The target is a DUF4440 domain-containing protein from Microbacterium testaceum, or possibly one domain of it. The site spans helices, strands and connecting loops, mixing hydrophobic patches with charged side chains, and the binder is a nanobody.

Target sequence: MDTEAAWAAERALLRPDVRHDETALRTLLAPDFREFGQSGRAYDRNQMIAALLVSPGEDVPIHLSEQTTLPLGPDTVLLTYLLSHDGRLSRRSSVWRCADGEPRLVFHQGTSVGG

Starting nanobody: EVQLAESGGGLVEPGGSLRLSCAASGRTDGIFFMGWGRQAPGKQRELVATIDLLGGIEYVDSVKGRFTISRDNAKNTVYLQMNSLKPEDTAVYYCNADEFSRILGNEESWGQGTQVTVSS

In silico complex, binder last:
């Protein structure tokens, strides 16, 4: 398992150019991808790609801290971190699968901190 | 920030029809879900119909076959056609939008509401 590849892929998804590149997104997101939003809405792969393609593409400074890597199996890793942007904080969790040597995001959820 | 403006509410007899509309303005980039919720006196607000950017639609069972949601993505406007109205549909109807941002997370917005009253 290449956990550095999973972290590189996670950071790539935070970049505006990747978030607006449909081909890159289809490479990075697993066919069975799910995300739960803060409002309780669920997104599958196609919904997430559509949402990302229409979202604002601002390249604003972000900070990651408290990065933790937890192997869940021979090809699967859980990444957690604290994301900071303009004084706003959220805790993020991502499950990456690397069965074919390429990391594919299976699950993501963010939870707002303090509001 | 997203602002939501509803219109089309009113008083109607049972069996009648109303068409609600809601225009989103302000920062509307990233709106993936739009929909309608309602709140009857003494009850919690409930989503009754939603539509996503890809045209995926969900209704609660109590309005299926009677209500139709539609969306004009170019105008950031969502509509609710309400047919065969019943007294139990009486409520304040609220427009709903859910913005997606990978960095900021989802943010849900609600309008100020429009009254729908169904009575003989």
């Amino acid at each position: 398992m290449d956990t550095e590849a999973a972290w590189a892929a996670e950071r790539a998804l935070l970049r505006p150019d990747v978030r607006h590149d449909e081909t890159a997104l289809r490479t990075l997101l697993a066919p069975d991808f799910r995300e739960f939003g803060q409002s309780g809405r669920a997104y599958d792969r196609n919904q997430m790609i559509a949402a990302l393609l229409v979202s604002p593409g601002e390249d604003v400074p972000i900070h990651l801290s408290e990065q933790t890597t937890l192997p869940l199996g021979p090809d699967t890793v859980l990444l957690t971190y604290l994301l900071s942007h303009d004084g706003r904080l959220s805790r993020r969790s991502s499950v990456w699968r690397c069965a074919d040597g390429e990391p594919r995001l299976v699950f993501h959820q963010g939870t707002s901190v303090g509001g | 920030e997203v602002q939501l403006a509803e219109s089309g509410g009113g008083l109607v007899e049972p069996g009648g029809s109303l068409r609600l509309s809601c225009a989103a303005s302000g920062r509307t980039d990233g709106i993936f879900f739009m929909g309608w919720g309602r709140q009857a006196p003494g009850k919690q607000r409930e989503l009754v119909a939603t539509i996503d950017l890809l045209g995926g639609i969900e209704y609660v069972d109590s309005v299926k076959g009677r209500f139709t949601i539609s969306r004009d993505n170019a105008k950031n406007t969502v509509y609710l056609q309400m047919n065969s109205l019943k007294p139990e549909d009486t409520a304040v109807y609220y427009c709903n939008a859910d913005e997606f941002s990978r960095i900021l997370g989802n943010e849900e917005s609600w309008g100020q509401g429009t009254q729908v009253t169904v009575s003989s």

Nothing here is measured: every structure and every effect on binding is a prediction. Residues are numbered sequentially along each chain, without an antibody numbering scheme.

At the start, the nanobody's CDR1 and CDR2 loops sit against the target's Tyr43 and the helix from Asn46 to Val54, while CDR3 reaches toward the target's Leu14, Arg19, His85 and Arg92. Each round modifies the running best and is compared with it.

Round 1 makes the CDR3 change R102H, and predicted binding is weaker. The arginine touches the target's Leu14 and Arg19, forms a salt bridge with Glu35 and hydrogen-bonds to His108. Histidine retains only contact with His108 and a backbone hydrogen bond to Arg92. It is probably too short to fill the space, and the starting design remains the running best.

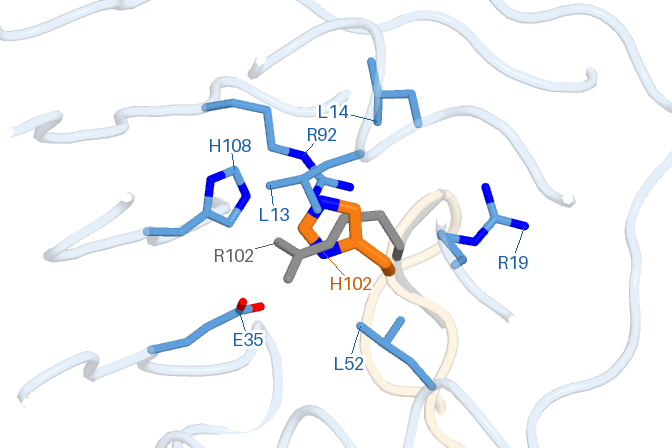
R102H near the target's Leu14, Arg19, Glu35 and His108, with the old side chain in gray, the new one in orange and target residues in blue. Only one of the repeated predictions is pictured each time, with dashes for its possible hydrogen bonds; the text goes by what most predictions agree on, which may be fewer bonds.

Round 2 combines R102F and L104R in CDR3, and the design ranks higher. Phe102 gives up the salt bridge but nestles among the target's Leu13, Leu14, Arg19, Leu52 and His108. A ring plausibly suits these leucines, and it removes a positive charge from beside the target's Arg92. Arg104 only grazes the target's His85, where leucine sat firmly. Neither change is tested alone, and both carry forward.

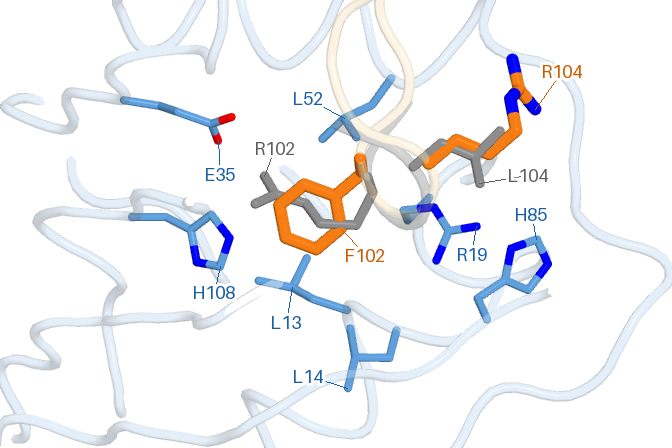
R102F and L104R with the target's Leu13, Leu14, Leu52, His85 and His108.

Round 3 tries E99R in CDR3, which is predicted to strengthen binding. The glutamate has no lasting contact, whereas arginine rests against the target's Pro56. The binder's Arg104 also gains a salt bridge to the target's Glu58. Reversing the charge may help the loop settle near this acidic residue, and Arg99 stays.

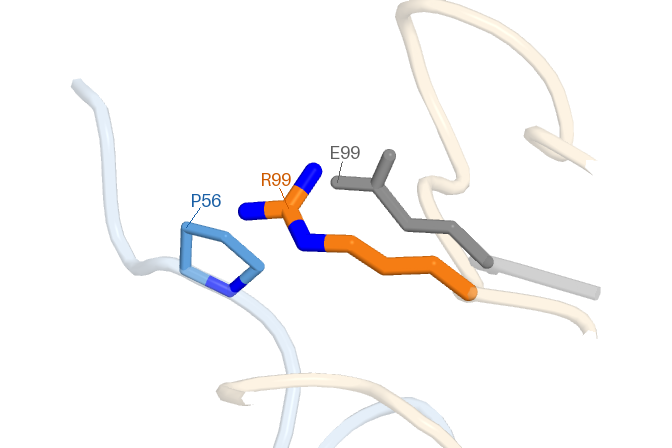
E99R beside the target's Pro56.

Round 4 brings D98E and G105P to CDR3, and predicted affinity is higher. Glu98 keeps the aspartate's salt bridge to the target's Arg41 but drops its hydrogen bond to Ser39. Pro105 leans on the target's Gln38, which glycine only brushed. The binder's Ile103 gains a backbone hydrogen bond to Gln38, though Arg104 loses its bridge to Glu58. Proline may steady the loop, but the credit belongs to the pair, and both join the running best.

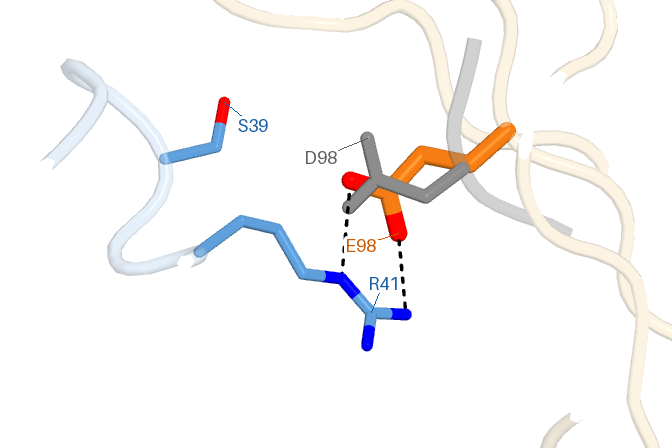
D98E with the target's Ser39 and Arg41.

In round 5, F100W and F102L in CDR3 make predicted binding much weaker. Phe100 lies against the target's Tyr43, Met48, Ala51 and Leu52, and tryptophan adds a hydrogen bond to Tyr43 but loses Leu52. Leu102 leaves the pocket around the target's Leu14 and His108 for Pro16 and His20. The two phenylalanines seem to seat the loop better, so they remain.

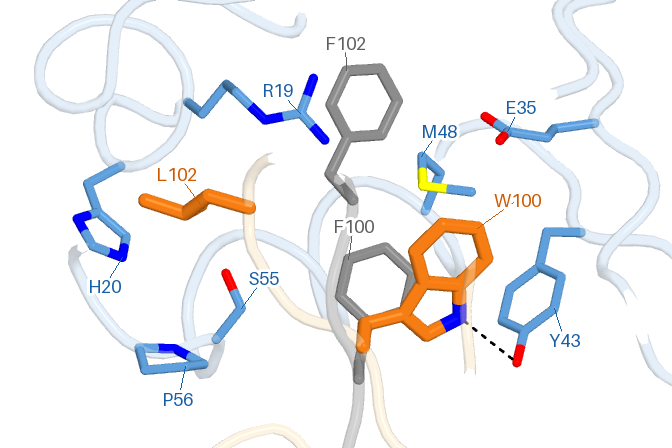
F100W and F102L among the target's Arg19, His20, Glu35, Tyr43 and Met48.

Round 6 pairs G30L in CDR1 with P105L in CDR3, and the result ranks lower. Leu30 touches the target's Val54, Ser55 and Pro56 but loses glycine's backbone hydrogen bond to Val54. Leu105 extends beyond the target's Gln38 to Ser90, Arg92 and Ser112. The binder's Phe102, meanwhile, loses the target's Leu14. The added surface may come at the cost of backbone shapes that glycine and proline favor, and the pair is dropped.

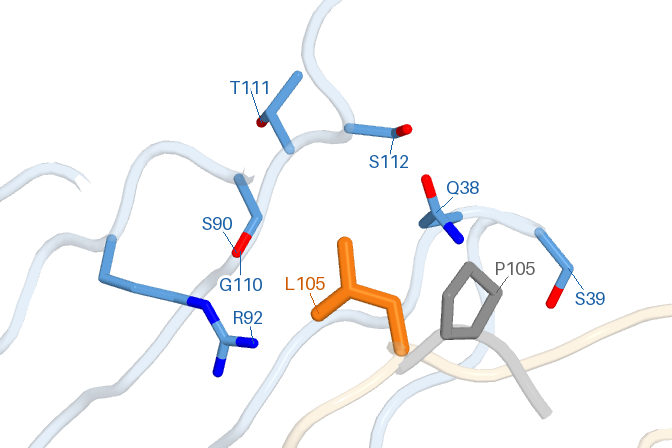
P105L with the target's Gln38, Ser90, Arg92 and Ser112.

Round 7 tests F102R with R104G, and predicted affinity is lower. Arg102 leaves the ring's position to hydrogen-bond with the backbone of the target's Leu14 and Glu58, close to the like-charged Arg19. In the running best, Arg104 hydrogen-bonds to the target's His85 and lies along Arg88, and glycine can do neither. Either loss could matter, and neither change is kept.

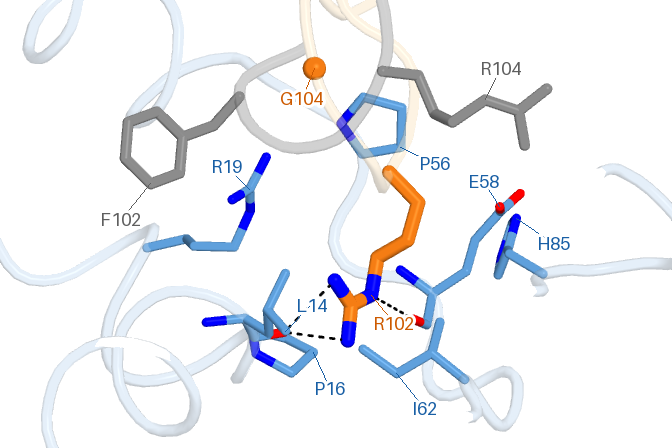
F102R and R104G near the target's Leu14, Arg19, Glu58 and His85, with the old binder laid onto the new pose.

Round 8 tries F102R with R104Y, a combination predicted to weaken binding greatly. This time Arg102 recovers its salt bridge to the target's Glu35, but it misses Leu14 and Leu52 and sits near Arg92. Tyr104 preserves the hydrogen bond to the target's His85 without touching Arg88. The restored salt bridge apparently cannot offset the lost packing, and the running best stands.

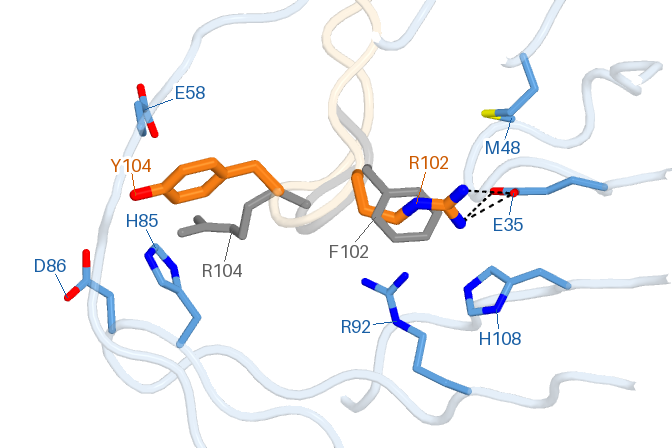
F102R and R104Y with the target's Glu35, His85, Arg92 and His108.

Round 9 turns to CDR2 with D52N and L54R, and the design ranks far lower. The binder's Asp52 hydrogen-bonds to the target's Gln47, while asparagine makes only faint contact. The binder's Leu54 covers the target's Asn46, Gln47 and Ala50, and arginine holds only Ala50. A charged hydrogen-bond acceptor and a compact hydrophobe seem to fit this helix better, so both originals stay.

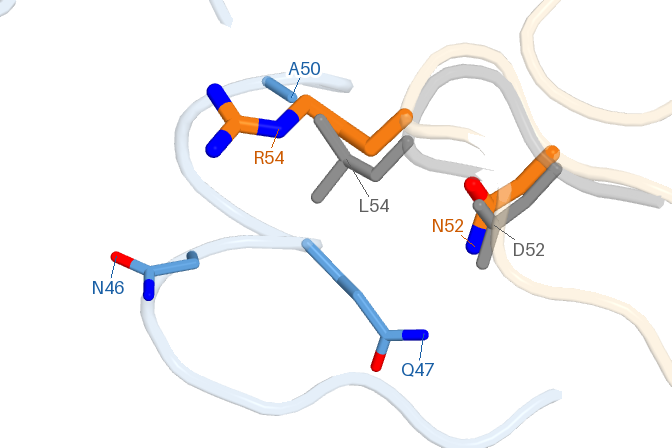
D52N and L54R against the target's Asn46, Gln47 and Ala50.

With F33D in CDR1 and N106I in CDR3, round 10 gives much weaker predicted binding. Phe33 rests against the target's Arg41 and Tyr43, and aspartate instead makes a salt bridge to the first and a hydrogen bond to the second. Ile106 finds the target's Glu35 and Gln38 but forfeits asparagine's hydrogen bonds to Ser39 and Tyr43. The new polar bonds may not repay the cost of shedding water and losing the ring, and both changes are discarded.

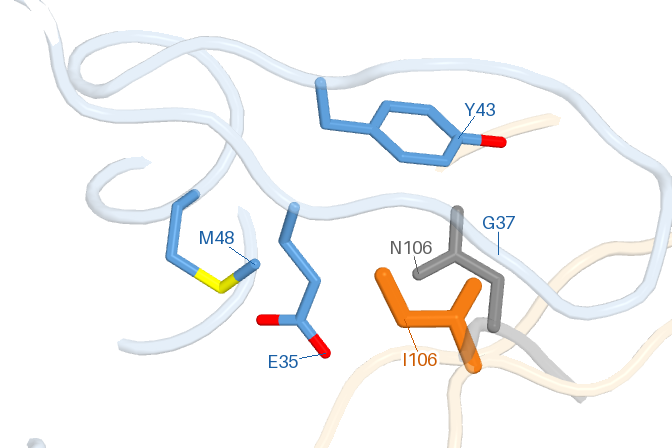
N106I near the target's Glu35, Gly37 and Tyr43, with the old binder laid onto the new pose.

Round 11 makes F32M and F33P in CDR1, and predicted affinity falls sharply. Phe32 spans the target's Tyr43, Gln47, Ala50 and Ala51, while methionine reaches just Gln47 and Ala51. Pro33 keeps the target's Arg41 but not Tyr43. Both positions thus let go of the tyrosine, a likely reason for the drop, and the running best keeps its rings.

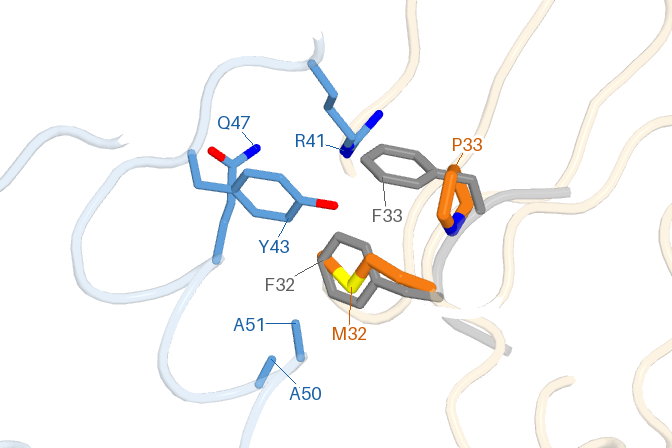
F32M and F33P with the target's Arg41, Tyr43, Gln47, Ala50 and Ala51.

Round 12 couples F33W with N106I and is predicted to weaken binding. Trp33 stays against the target's Arg41 and trades packing for a hydrogen bond at Tyr43. Ile106 touches the target's Gln38 and Ser39 but again lacks asparagine's hydrogen bonds. The pair is not kept, though the setback is smaller than with F33D in round 10, suggesting that position 33 tolerates another aromatic better than an acid.

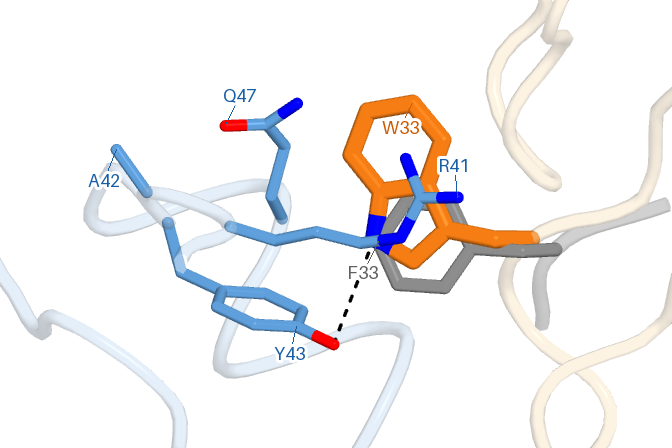
F33W beside the target's Arg41 and Tyr43.

Round 13 introduces I103D and R104T in CDR3, and the design ranks much lower. Ile103 fits among the target's Arg19, Glu58, Ile62, Leu83 and His85. Aspartate forms a salt bridge with Arg19 but abandons Glu58, Ile62 and Leu83, and Thr104 scarcely reaches the target's His85. Charge pairing seems a poor substitute for filling this partly hydrophobic pocket, and the running best is unchanged.

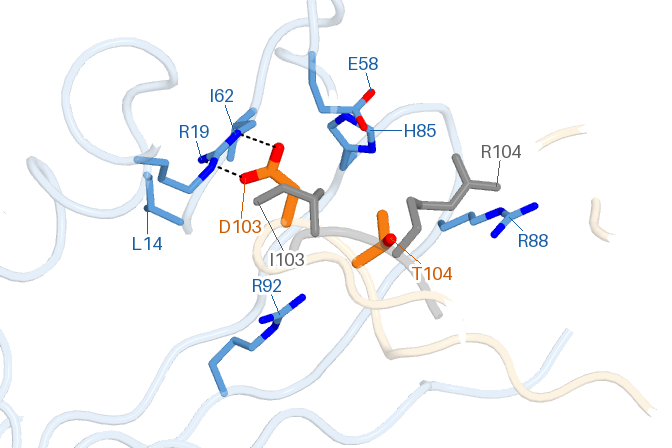
I103D and R104T with the target's Arg19, Glu58, Ile62, His85 and Arg88.

In round 14, G30S and R104N leave predicted binding far weaker. Ser30 loses the backbone hydrogen bond to the target's Val54, as leucine did. Asn104 still hydrogen-bonds to the target's His85 but lacks arginine's packing against His85 and Arg88. Glycine's backbone freedom, arginine's reach or both may be needed, and both residues are retained.

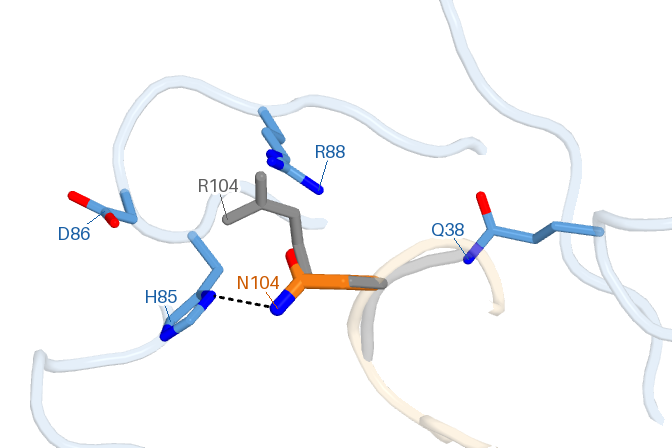
R104N near the target's His85, Asp86 and Arg88.

Round 15 tries F32H and F100L, and predicted affinity is lower. His32 gains a hydrogen bond to the backbone of the target's Gln47 but loses Ala50, while Leu100 falls short of the target's Leu52. The whole pose shifts, and the binder's Gly30 bonds to the target's Ser55 instead of Val54. The smaller side chains may locate the nanobody less well, and neither carries forward.

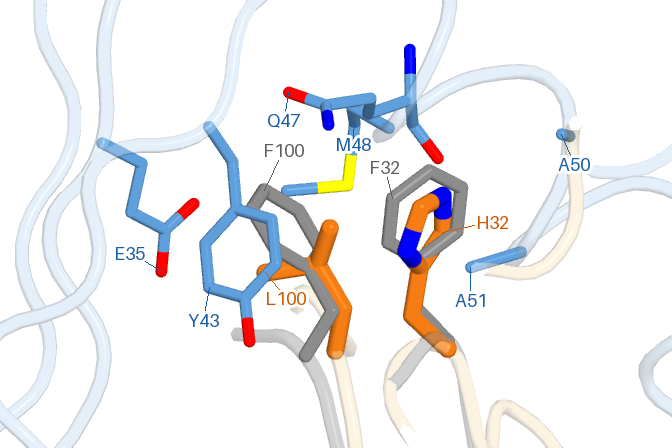
F32H and F100L among the target's Tyr43, Gln47, Met48 and Ala51, with the old binder laid onto the new pose.

Round 16 combines I103L with N106I, and the result ranks far lower. Leu103 touches the target's Leu14, Ile62 and His85 but loses isoleucine's backbone hydrogen bonds to Gln38 and Arg92. Ile106 merely skims the target's Tyr43. Shape may matter as well as hydrophobicity at position 103, although N106I could account for much of the loss. Both are set aside.

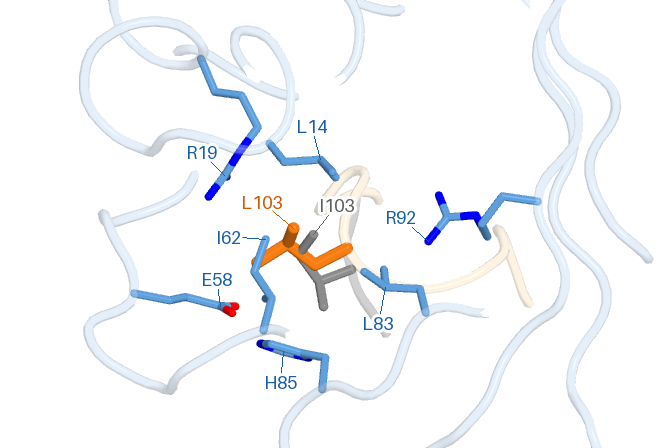
I103L with the target's Leu14, Ile62, Leu83, His85 and Arg92.

Round 17 makes F32L in CDR1 and D52P in CDR2, which together are predicted to weaken binding substantially. Leu32 moves toward the target's Arg41 and away from Gln47 and Ala50. Proline cannot reproduce the aspartate's hydrogen bond to the target's Gln47, and the binder's Leu54 loses that residue too. The grip on this helix appears to loosen, and the running best holds.

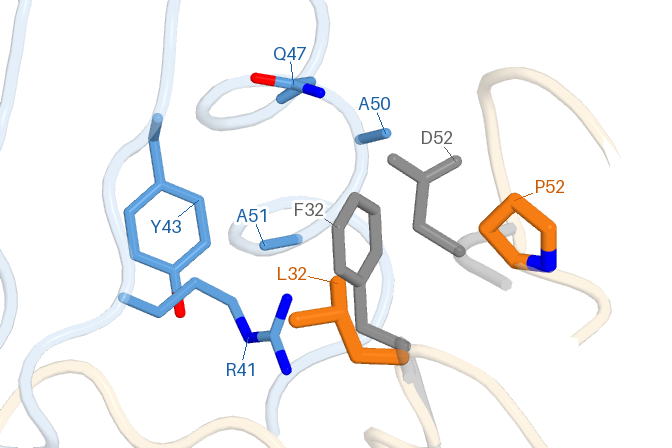
F32L and D52P near the target's Arg41, Tyr43, Gln47 and Ala50.

Round 18 tests I103D alone, and predicted binding is much weaker. Aspartate hydrogen-bonds to the target's His85 but gives up the rest of isoleucine's pocket and both backbone bonds. The neighboring Arg104 also loses its hydrogen bond to His85. This change by itself is enough for a large predicted loss, probably because it puts a charge where hydrophobic packing is needed, and Ile103 stays.

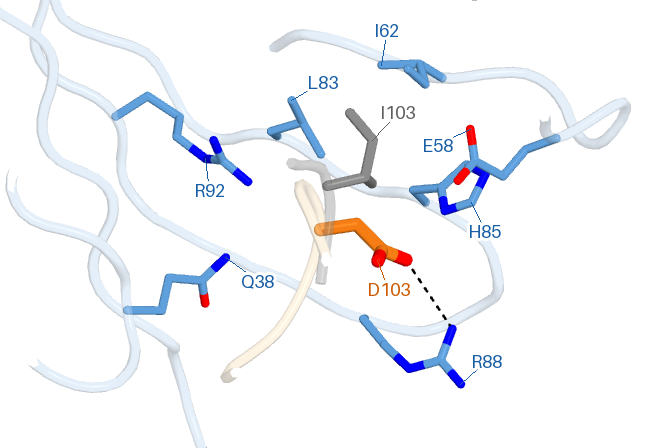
I103D among the target's Glu58, Ile62, Leu83, His85 and Arg92.

The best design overall is the one from round 4, carrying D98E, E99R, R102F, L104R and G105P, all in CDR3. It ranks far higher than the start, and its interface is predicted with confidence.

Final nanobody: EVQLAESGGGLVEPGGSLRLSCAASGRTDGIFFMGWGRQAPGKQRELVATIDLLGGIEYVDSVKGRFTISRDNAKNTVYLQMNSLKPEDTAVYYCNAERFSFIRPNEESWGQGTQVTVSS

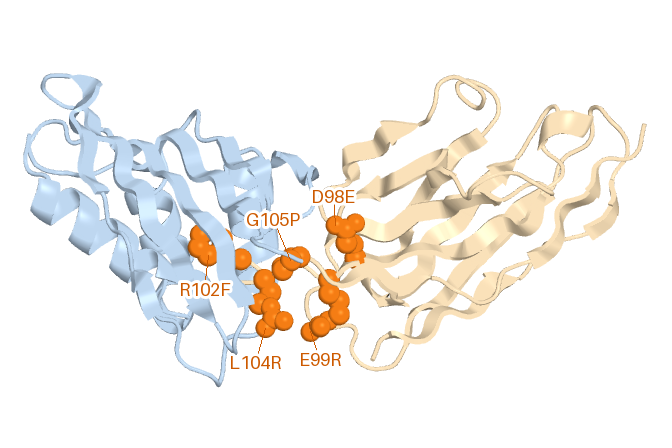
The final complex, with the target in pale blue, the binder in pale orange and side chains that differ from the start as orange spheres.

Since most changes come in pairs, preferences at single positions are largely inferred. The predictions favor a binder with phenylalanines at 32, 33 and 100 gathered around the target's Tyr43, and another at 102 against the target's Leu14, Leu52 and His108. They favor isoleucine at 103, packed against the target's Ile62 and Leu83 with its backbone bonded to Gln38 and Arg92. Along the target's helix, the preferred binder residues are Asp52 to bond with Gln47, Leu54 to cover Ala50, and Gly30 to meet the backbone of Val54.

Around this core, the predictions favor the binder's Glu98 opposite the target's Arg41, a long Arg104 against His85, Pro105 against Gln38 and a polar Asn106 bonded to Ser39 and Tyr43. Arginine is preferred to glutamate at 99, though it has no steady contact in the final model to explain why. The predictions argue against resizing the phenylalanines, adding a side chain at 30, placing isoleucine at 106, and trading hydrophobic packing for an acid at 33 or 103, even when the target offers an arginine to pair with.